The target is a DUF4325 domain-containing protein from Campylobacterales, possibly a single domain of it, with the sequence: MEIYDFAKEFSKNPGLRKESMTPGISGEKFRDEVLEKYFKANKPIYIDVNGVESSLGSSFLSEAFGNIAVKYGKDKFLEIVHFVDGEKNQITKEMMINRVEEAIKKMSE

The starting design is an 87-residue minibinder with the sequence: SRLTRDKRSDARDDVSDEAGIVAVPHGITISDDVTQKLIDLFFSYADDPGQTPEAFADAVRNNPEFSQYFDEKDIDRLLAIAKYYMN

Here is the predicted structure of the unmutated complex.
Amino acid sequence: MEIYDFAKEFSKNPGLRKESMTPGISGEKFRDEVLEKYFKANKPIYIDVNGVESSLGSSFLSEAFGNIAVKYGKDKFLEIVHFVDGEKNQITKEMMINRVEEAIKKMSE
Amino acid sequence: SRLTRDKRSDARDDVSDEAGIVAVPHGITISDDVTQKLIDLFFSYADDPGQTPEAFADAVRNNPEFSQYFDEKDIDRLLAIAKYYMN
């Protein structure tokens, strides 16, 4: 099982929605440069955010995870995107799922 | 350039999350009240076709309720949010 160490491989302090807002640490960048690769390869990603000093905010989660779930569909999203065990990881996963469900609901309206 | 319902929700999240980003490096918590006032200020500018992103950033810079928490780097991020949503 290959673990994606978010703090080491992306950022200890992830930023906002767009690259124009927080260059190098945005939800847009994580979607396009990390998540998209796993989806195109049809390979699971196991995310560990335990090393993050801050948190993944709602705008980051919506841009990265919400947007890609709309693109590939919720079933495929859940096949690909996983979080490892641990309190911070499971709290972040719960927040992410809420953003994904919201994004998919908005698509159907 | 009036914001749609979906873009208003996105903008609210971005402005709210910026307040959270500011708090973490300094070990402080910006109150829900101050965060809501910042969101309200943003929309007062975004909903006014005569206003600009720069005017919003200046309003934040010149109001001690916000400037006590936000340095110029923080205000630059708020300006970037405003530029994205106000055109």

The site on the target comprises a loop running from N13 to T22, a second loop bearing E53, S54 and G57, and the helical residues S58, S59, F60, E102 and K106. Helix 1 of the binder presents D10, D13, D14, D17, I21 and V24 to this surface, and helix 5 adds R77, A80, I81, Y84 and Y85. All structures and binding effects described here are computed rather than measured. Each variant is built on and compared with the working design, the best sequence so far, which at first is the starting design.

Variant D10Y+D14L+V24A alters helix 1. Binder D10 and D14 both form salt bridges with target R17, D14 also touches target M21 and hydrogen-bonds to S59, and V24 rests on target S54. Applied to the working design, these replacements are predicted to strongly disfavor binding, and they are dropped. The variant cannot be placed reliably on the target. Loss of the negative charge around R17 is a plausible cause, although the effects cannot be separated.

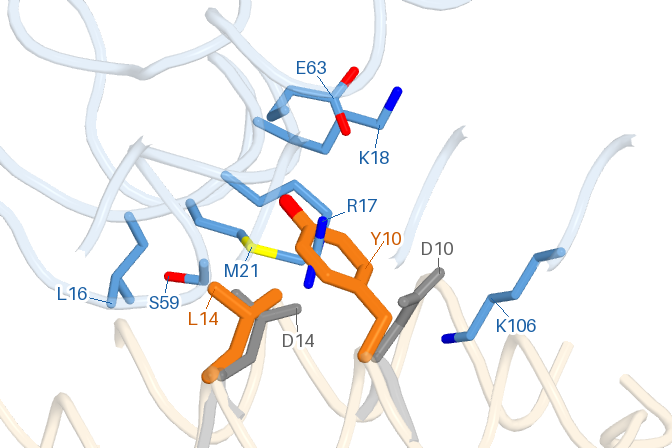
D14L and D10Y, overlaid on the earlier design's pose near target R17, M21 and S59, with old side chains in gray, new ones in orange and target residues in blue. Each close-up shows one of several predicted models, with close polar atoms joined by dashes; a bond that most other predictions lack is treated as absent in the text.

In S9W+D14L+I81V, the same replacement of D14 accompanies changes at binder S9, which grazes target E102 and K106, and I81, which sits against target L16 and M21. The prediction flags a large possible loss of affinity, and the working design stands. No dependable model of the complex emerges. D14L is common to this variant and the previous one, but the bulky tryptophan or the shorter valine could also contribute.

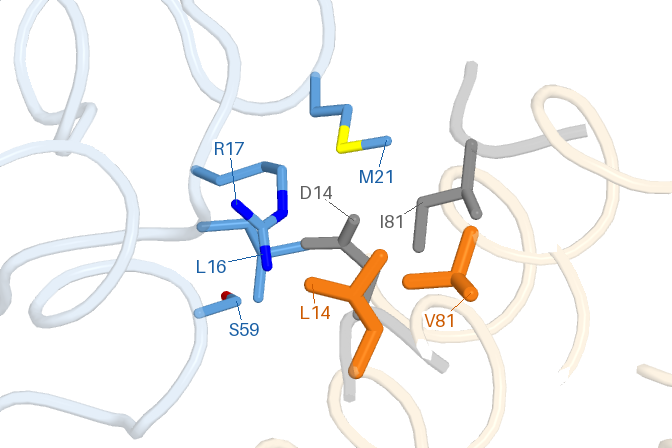
D14L and I81V, with target L16, R17, M21 and S59.

Variant D6Q+D13R+V24Y changes binder D6, at the fringe of target K106, along with D13 and V24, which lie against target S58 and S54, respectively. Introduced into the binder, the set gives a computed affinity that is severely compromised, and it is not retained. Q6 and Y24 keep the same neighbors. R13 hydrogen-bonds to target S58 and forms a salt bridge with E102, but it also approaches target R17 and R99, while binder D14 loses its hydrogen bond to S59. Repulsion among the arginines may outweigh the new bonds, though the other replacements may share the cost.

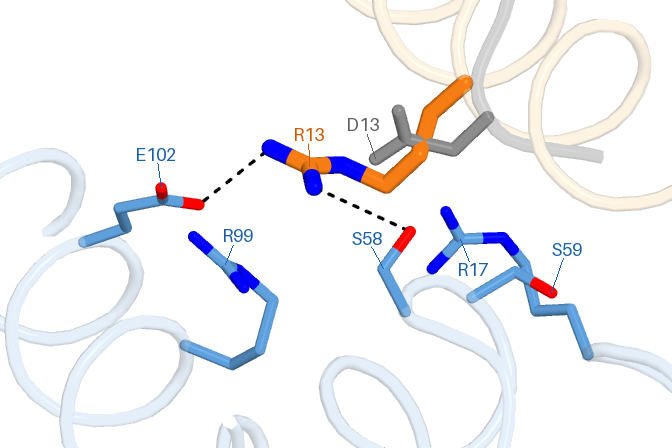
D13R, with target R17, S58, S59, R99 and E102.

D17Q replaces a binder aspartate that lies against target G57 and hydrogen-bonds to the backbone of S58 and S59 and to the S59 side chain. With D17Q, the binder is expected to bind far less avidly, so D17 stays. The glutamine still hydrogen-bonds to S59 and reaches the backbone of target G15 and F60, but binder D13 loses contact with S58, and binder Y85 loses its hydrogen bond to target R17. A short, negatively charged side chain suits the exposed backbone NH groups at the start of a helix, and a longer, neutral amide is probably a poor substitute.

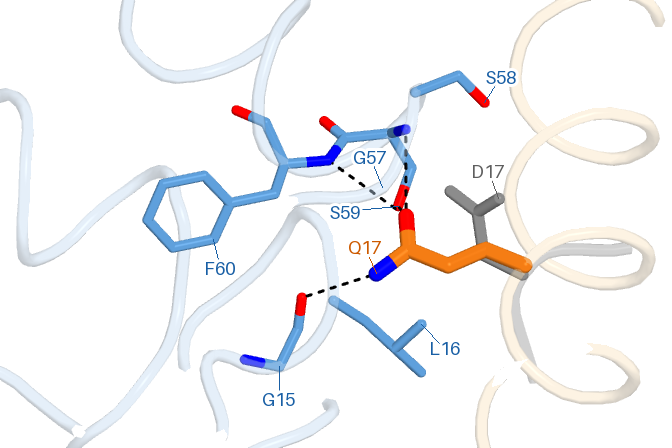
D17Q, with target G15, L16 and G57 through F60.

I81R puts arginine in place of the helix 5 isoleucine that contacts target L16 and M21. In this mutant, predicted target binding is greatly diminished, and the replacement is discarded. The model yields no trustworthy arrangement of the two proteins. A likely reason is that a long, charged side chain is costly to bury against leucine and methionine.

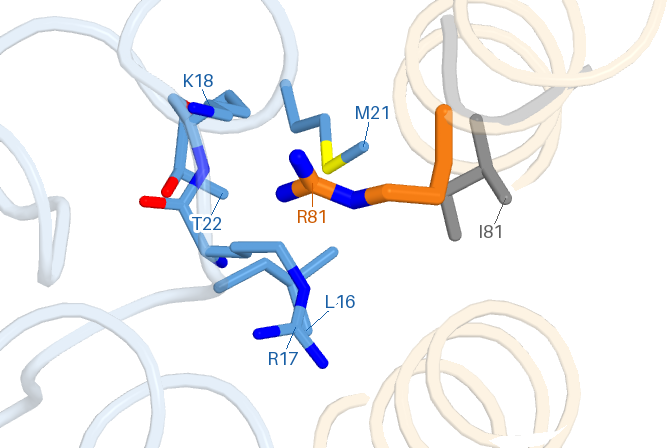
I81R, overlaid on the earlier design's pose near target L16, M21 and T22.

D14L alone removes the binder carboxylate that pairs with target R17 and hydrogen-bonds to S59. Assuming the binder acquires D14L, the modelled complex will be far less stable, and D14 is therefore kept. Its geometry is too uncertain to assign contacts. Leucine has roughly the shape of aspartate but cannot make its polar interactions, which suggests that these are what matter. This replacement would suffice to explain the losses in both earlier variants that contain it, without showing that its companions are harmless.

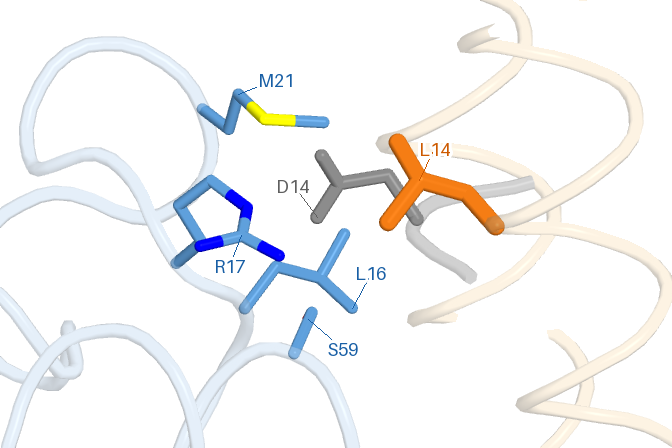
D14L, with target L16, R17, M21 and S59.

V24F enlarges the binder side chain that rests on target S54. Applied to the working design, V24F is predicted to favor binding, and it is carried forward. The phenylalanine keeps the contact with S54 and extends to target E53. The ring presumably covers a part of this loop that valine is too short to reach.

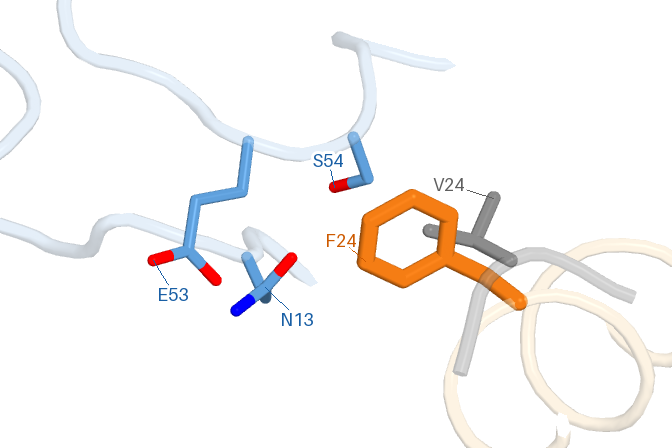
V24F, with target N13, E53 and S54.

Variant S9K+D10M+K37R changes binder S9, marginally in contact with target K106; D10, which holds target R17 through packing, a salt bridge and a backbone hydrogen bond; and K37, a helix 2 residue with no persistent target contact. The prediction flags a possible affinity gain, and all three replacements enter the working design. K9 forms a salt bridge with target E102, despite lying near R99, and M10 lies along R17 without pairing with its charge. R37 remains out of steady contact. Elsewhere, binder R77 gains target L16, while D14 loses its contacts with M21 and S59. The new salt bridge and methionine packing on the arginine are both plausible sources of the gain, but this variant isolates neither.

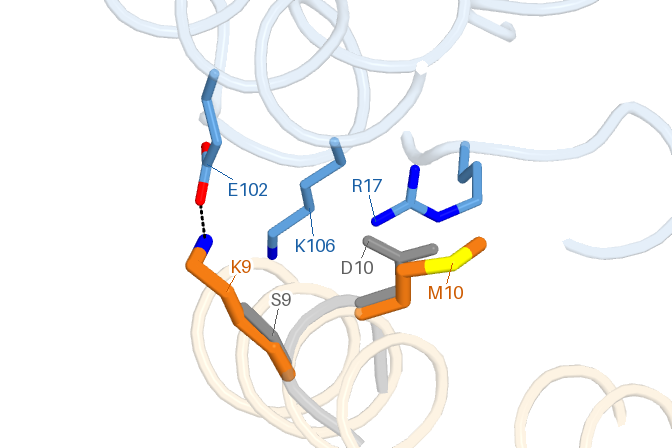
D10M and S9K, with target R17, E102 and K106.

M10E returns a negative charge to the binder position where methionine lies along target R17. Introduced into the binder, it gives a predicted affinity that is compromised, and M10 remains. The glutamate touches R17 but makes no salt bridge with it. It may thus pay for shedding water without the reward of an ion pair, a cost that nonpolar methionine largely avoids.

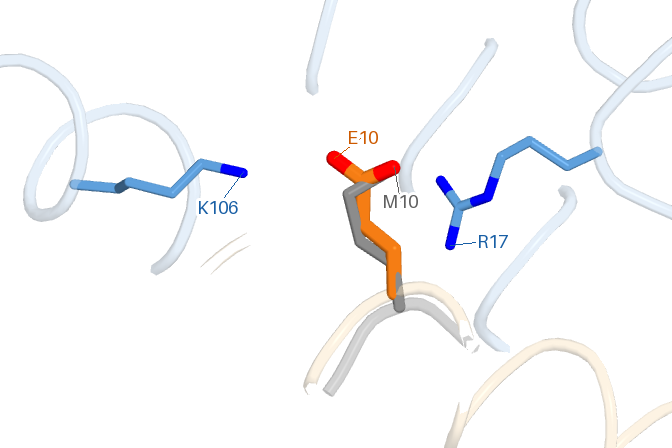
M10E, with target R17 and K106.

D14H exchanges the binder aspartate that now both leans on target R17 and forms a salt bridge with it. With D14H, the computation indicates that the binder may well bind much less avidly, and the variant is set aside. No well-defined binding mode is found. Histidine is polar but bulkier and mostly uncharged, so this result and that of D14L together suggest a need for the small, negatively charged side chain.

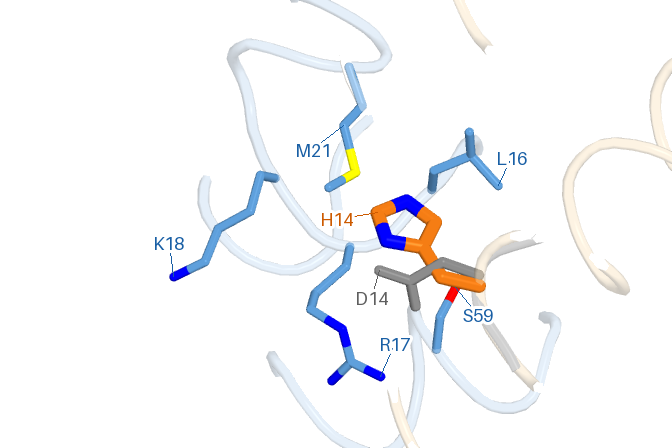
D14H, overlaid on the earlier design's pose near target R17, M21 and S59.

I81Y places an aromatic ring where the binder isoleucine meets target L16 and M21. Modelled target binding is sharply diminished in this mutant, and I81 is retained. The binder's position on the target is unresolved. Because tyrosine is uncharged, charge cannot be the only liability here; its size, flat shape or hydroxyl may also fit the patch poorly.

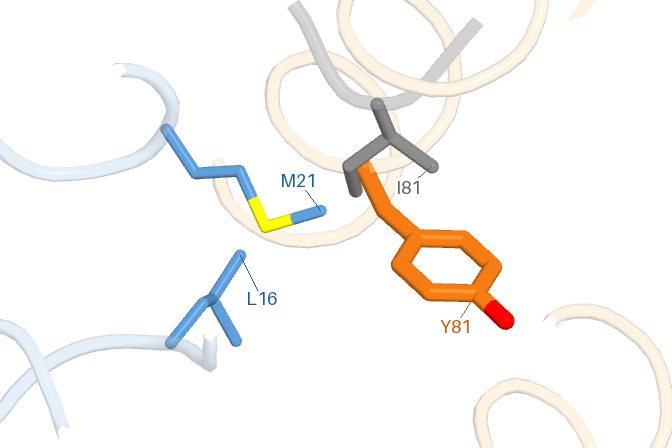
I81Y, with target L16 and M21.

Variant K9S+E18Y+Q51L removes the binder lysine paired with target E102, and also changes E18, which only brushes target L16, and Q51, a loop residue without lasting target contact. If the binder acquires this set, the complex is expected to be much less stable, so none of it is adopted. Y18 settles against L16, but S9 has no salt bridge and only skims target K106. Binder D6 and R77 lose their packing with K106 and L16, respectively, and D14 trades packing on R17 for its earlier contacts with M21 and S59. The result is consistent with a useful role for K9, although either of the other replacements could be responsible.

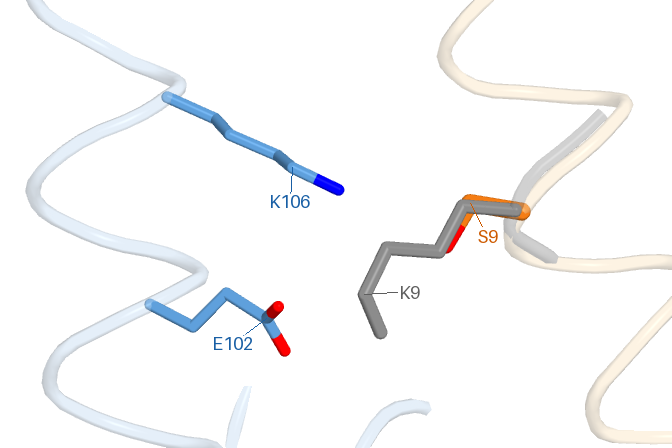
K9S, with target E102 and K106.

F24Y adds a hydroxyl to the binder ring that covers target E53 and S54. Applied to the working design, it strongly disfavors binding in the prediction, and F24 is kept. The tyrosine retains both contacts and adds a hydrogen bond to the E53 backbone, while binder R77 loses touch with target L16. These contacts do not readily explain so large a loss. One possibility is that removing water from the hydroxyl costs more than the new bond returns, which might also have affected the earlier variant containing V24Y.

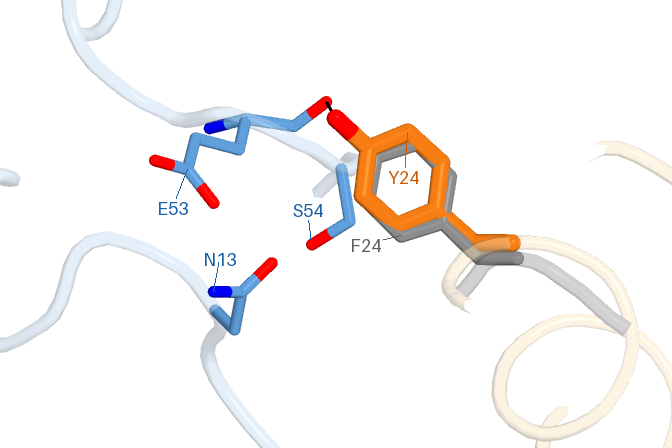
F24Y, with target N13, E53 and S54.

Variant D14P+D17Y+I81E replaces the binder's salt-bridge partner for target R17, its hydrogen-bond partner for S58 and S59, and its isoleucine against L16 and M21. The computation flags a possible affinity loss of large size, and the working design is unchanged. The binder adopts a different pose, in which none of the new residues holds a steady contact with the target. Proline tends to disrupt a helix, tyrosine lacks the compact carboxylate, and glutamate brings charge to a nonpolar patch, so each could contribute.

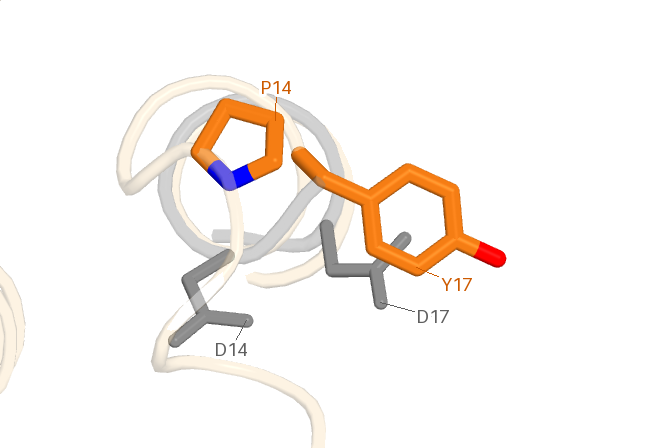
D17Y and D14P, with the old binder overlaid on the new pose and no target residue close enough to be drawn.

D6V replaces a binder aspartate that, in the working design, lies against target K106 and forms a salt bridge with it. Introducing it gives a lower computed affinity, and D6 stays. Valine preserves the packing but not the ion pair, and binder R77 loses its contact with target L16. The negative charge probably makes a useful contribution near K106.

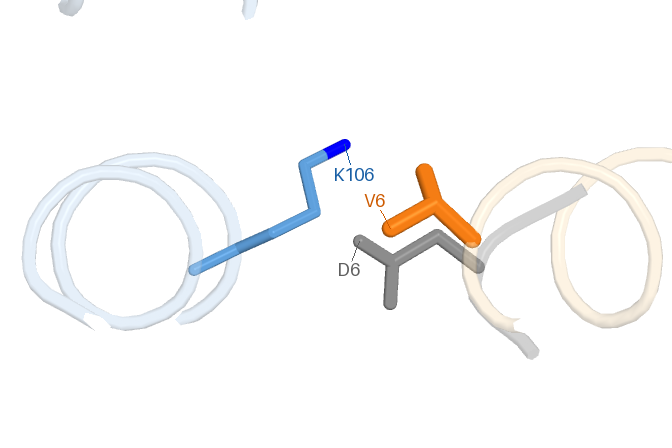
D6V, with target K106.

H26K changes a residue of binder helix 1 that has no sustained contact with the target. With H26K, the binder may well bind more avidly according to the prediction, and the replacement joins the working design. The lysine makes no sustained contact either, so the contacts do not explain the gain. An effect on helix stability or overall charge is conceivable.

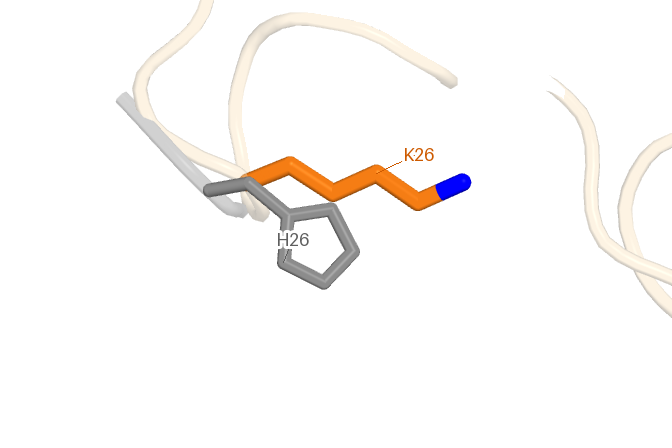
H26K, with no target residue close enough to be drawn.

Variant D6W+M10L+I81K alters binder D6, which rests on target K106; M10, which lies along target R17 and makes a backbone hydrogen bond to it; and I81, set against target L16 and M21. Predicted target binding is greatly diminished in this mutant, and it is not carried forward. No reliable complex is obtained. By analogy with I81R, the charge at position 81 is a likely cause, but the effects of D6W and M10L are not separated from it.

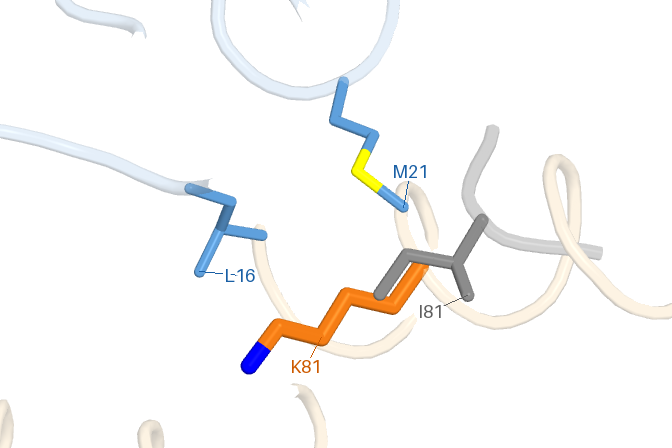
I81K, with target L16 and M21.

The best design overall carries S9K+D10M+V24F+H26K+K37R. It is predicted to bind far better than the starting design, and its interface is modelled with confidence. Its sequence is: SRLTRDKRKMARDDVSDEAGIVAFPKGITISDDVTQRLIDLFFSYADDPGQTPEAFADAVRNNPEFSQYFDEKDIDRLLAIAKYYMN

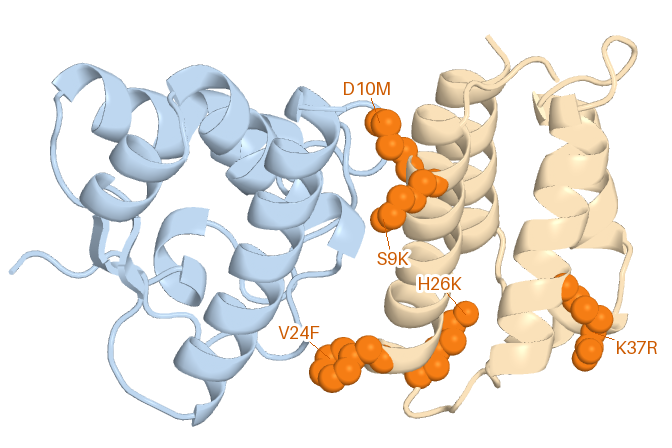
The whole final complex, with the target in pale blue, the binder in pale orange and the side chains that differ from the start as orange spheres.

The predictions favor a binder built around aspartates at positions 14 and 17 and an isoleucine at 81. D14 pairs with target R17, D17 hydrogen-bonds to target S58 and S59, and I81 supplies a branched, nonpolar side chain for target L16 and M21. Every single replacement tried at these positions brings a large predicted loss. Around them, binder I21 contacts target G15 and L16, binder R77, A80 and Y84 cover target L16, K18, M21 and T22 between them, and binder Y85 hydrogen-bonds to R17, although no variant tests these supporting residues.

Toward the edges of the site, the predictions favor phenylalanine over valine or tyrosine at binder position 24, against target E53 and S54; methionine over glutamate at 10, along target R17; and aspartate over valine at 6, near target K106. Lysine at 9, facing target E102, appears useful but is tested only in combination, as is R37, and lysine at 26 is favored without an evident contact. The replacements to avoid are those that remove the carboxylate at 14 or 17, put a charged or large aromatic side chain at 81, or add a hydroxyl to the ring at 24. Arginine at 13, close to the target's own arginines, is also suspect. As D17Q and F24Y illustrate, a new hydrogen bond to this target does not by itself improve predicted binding.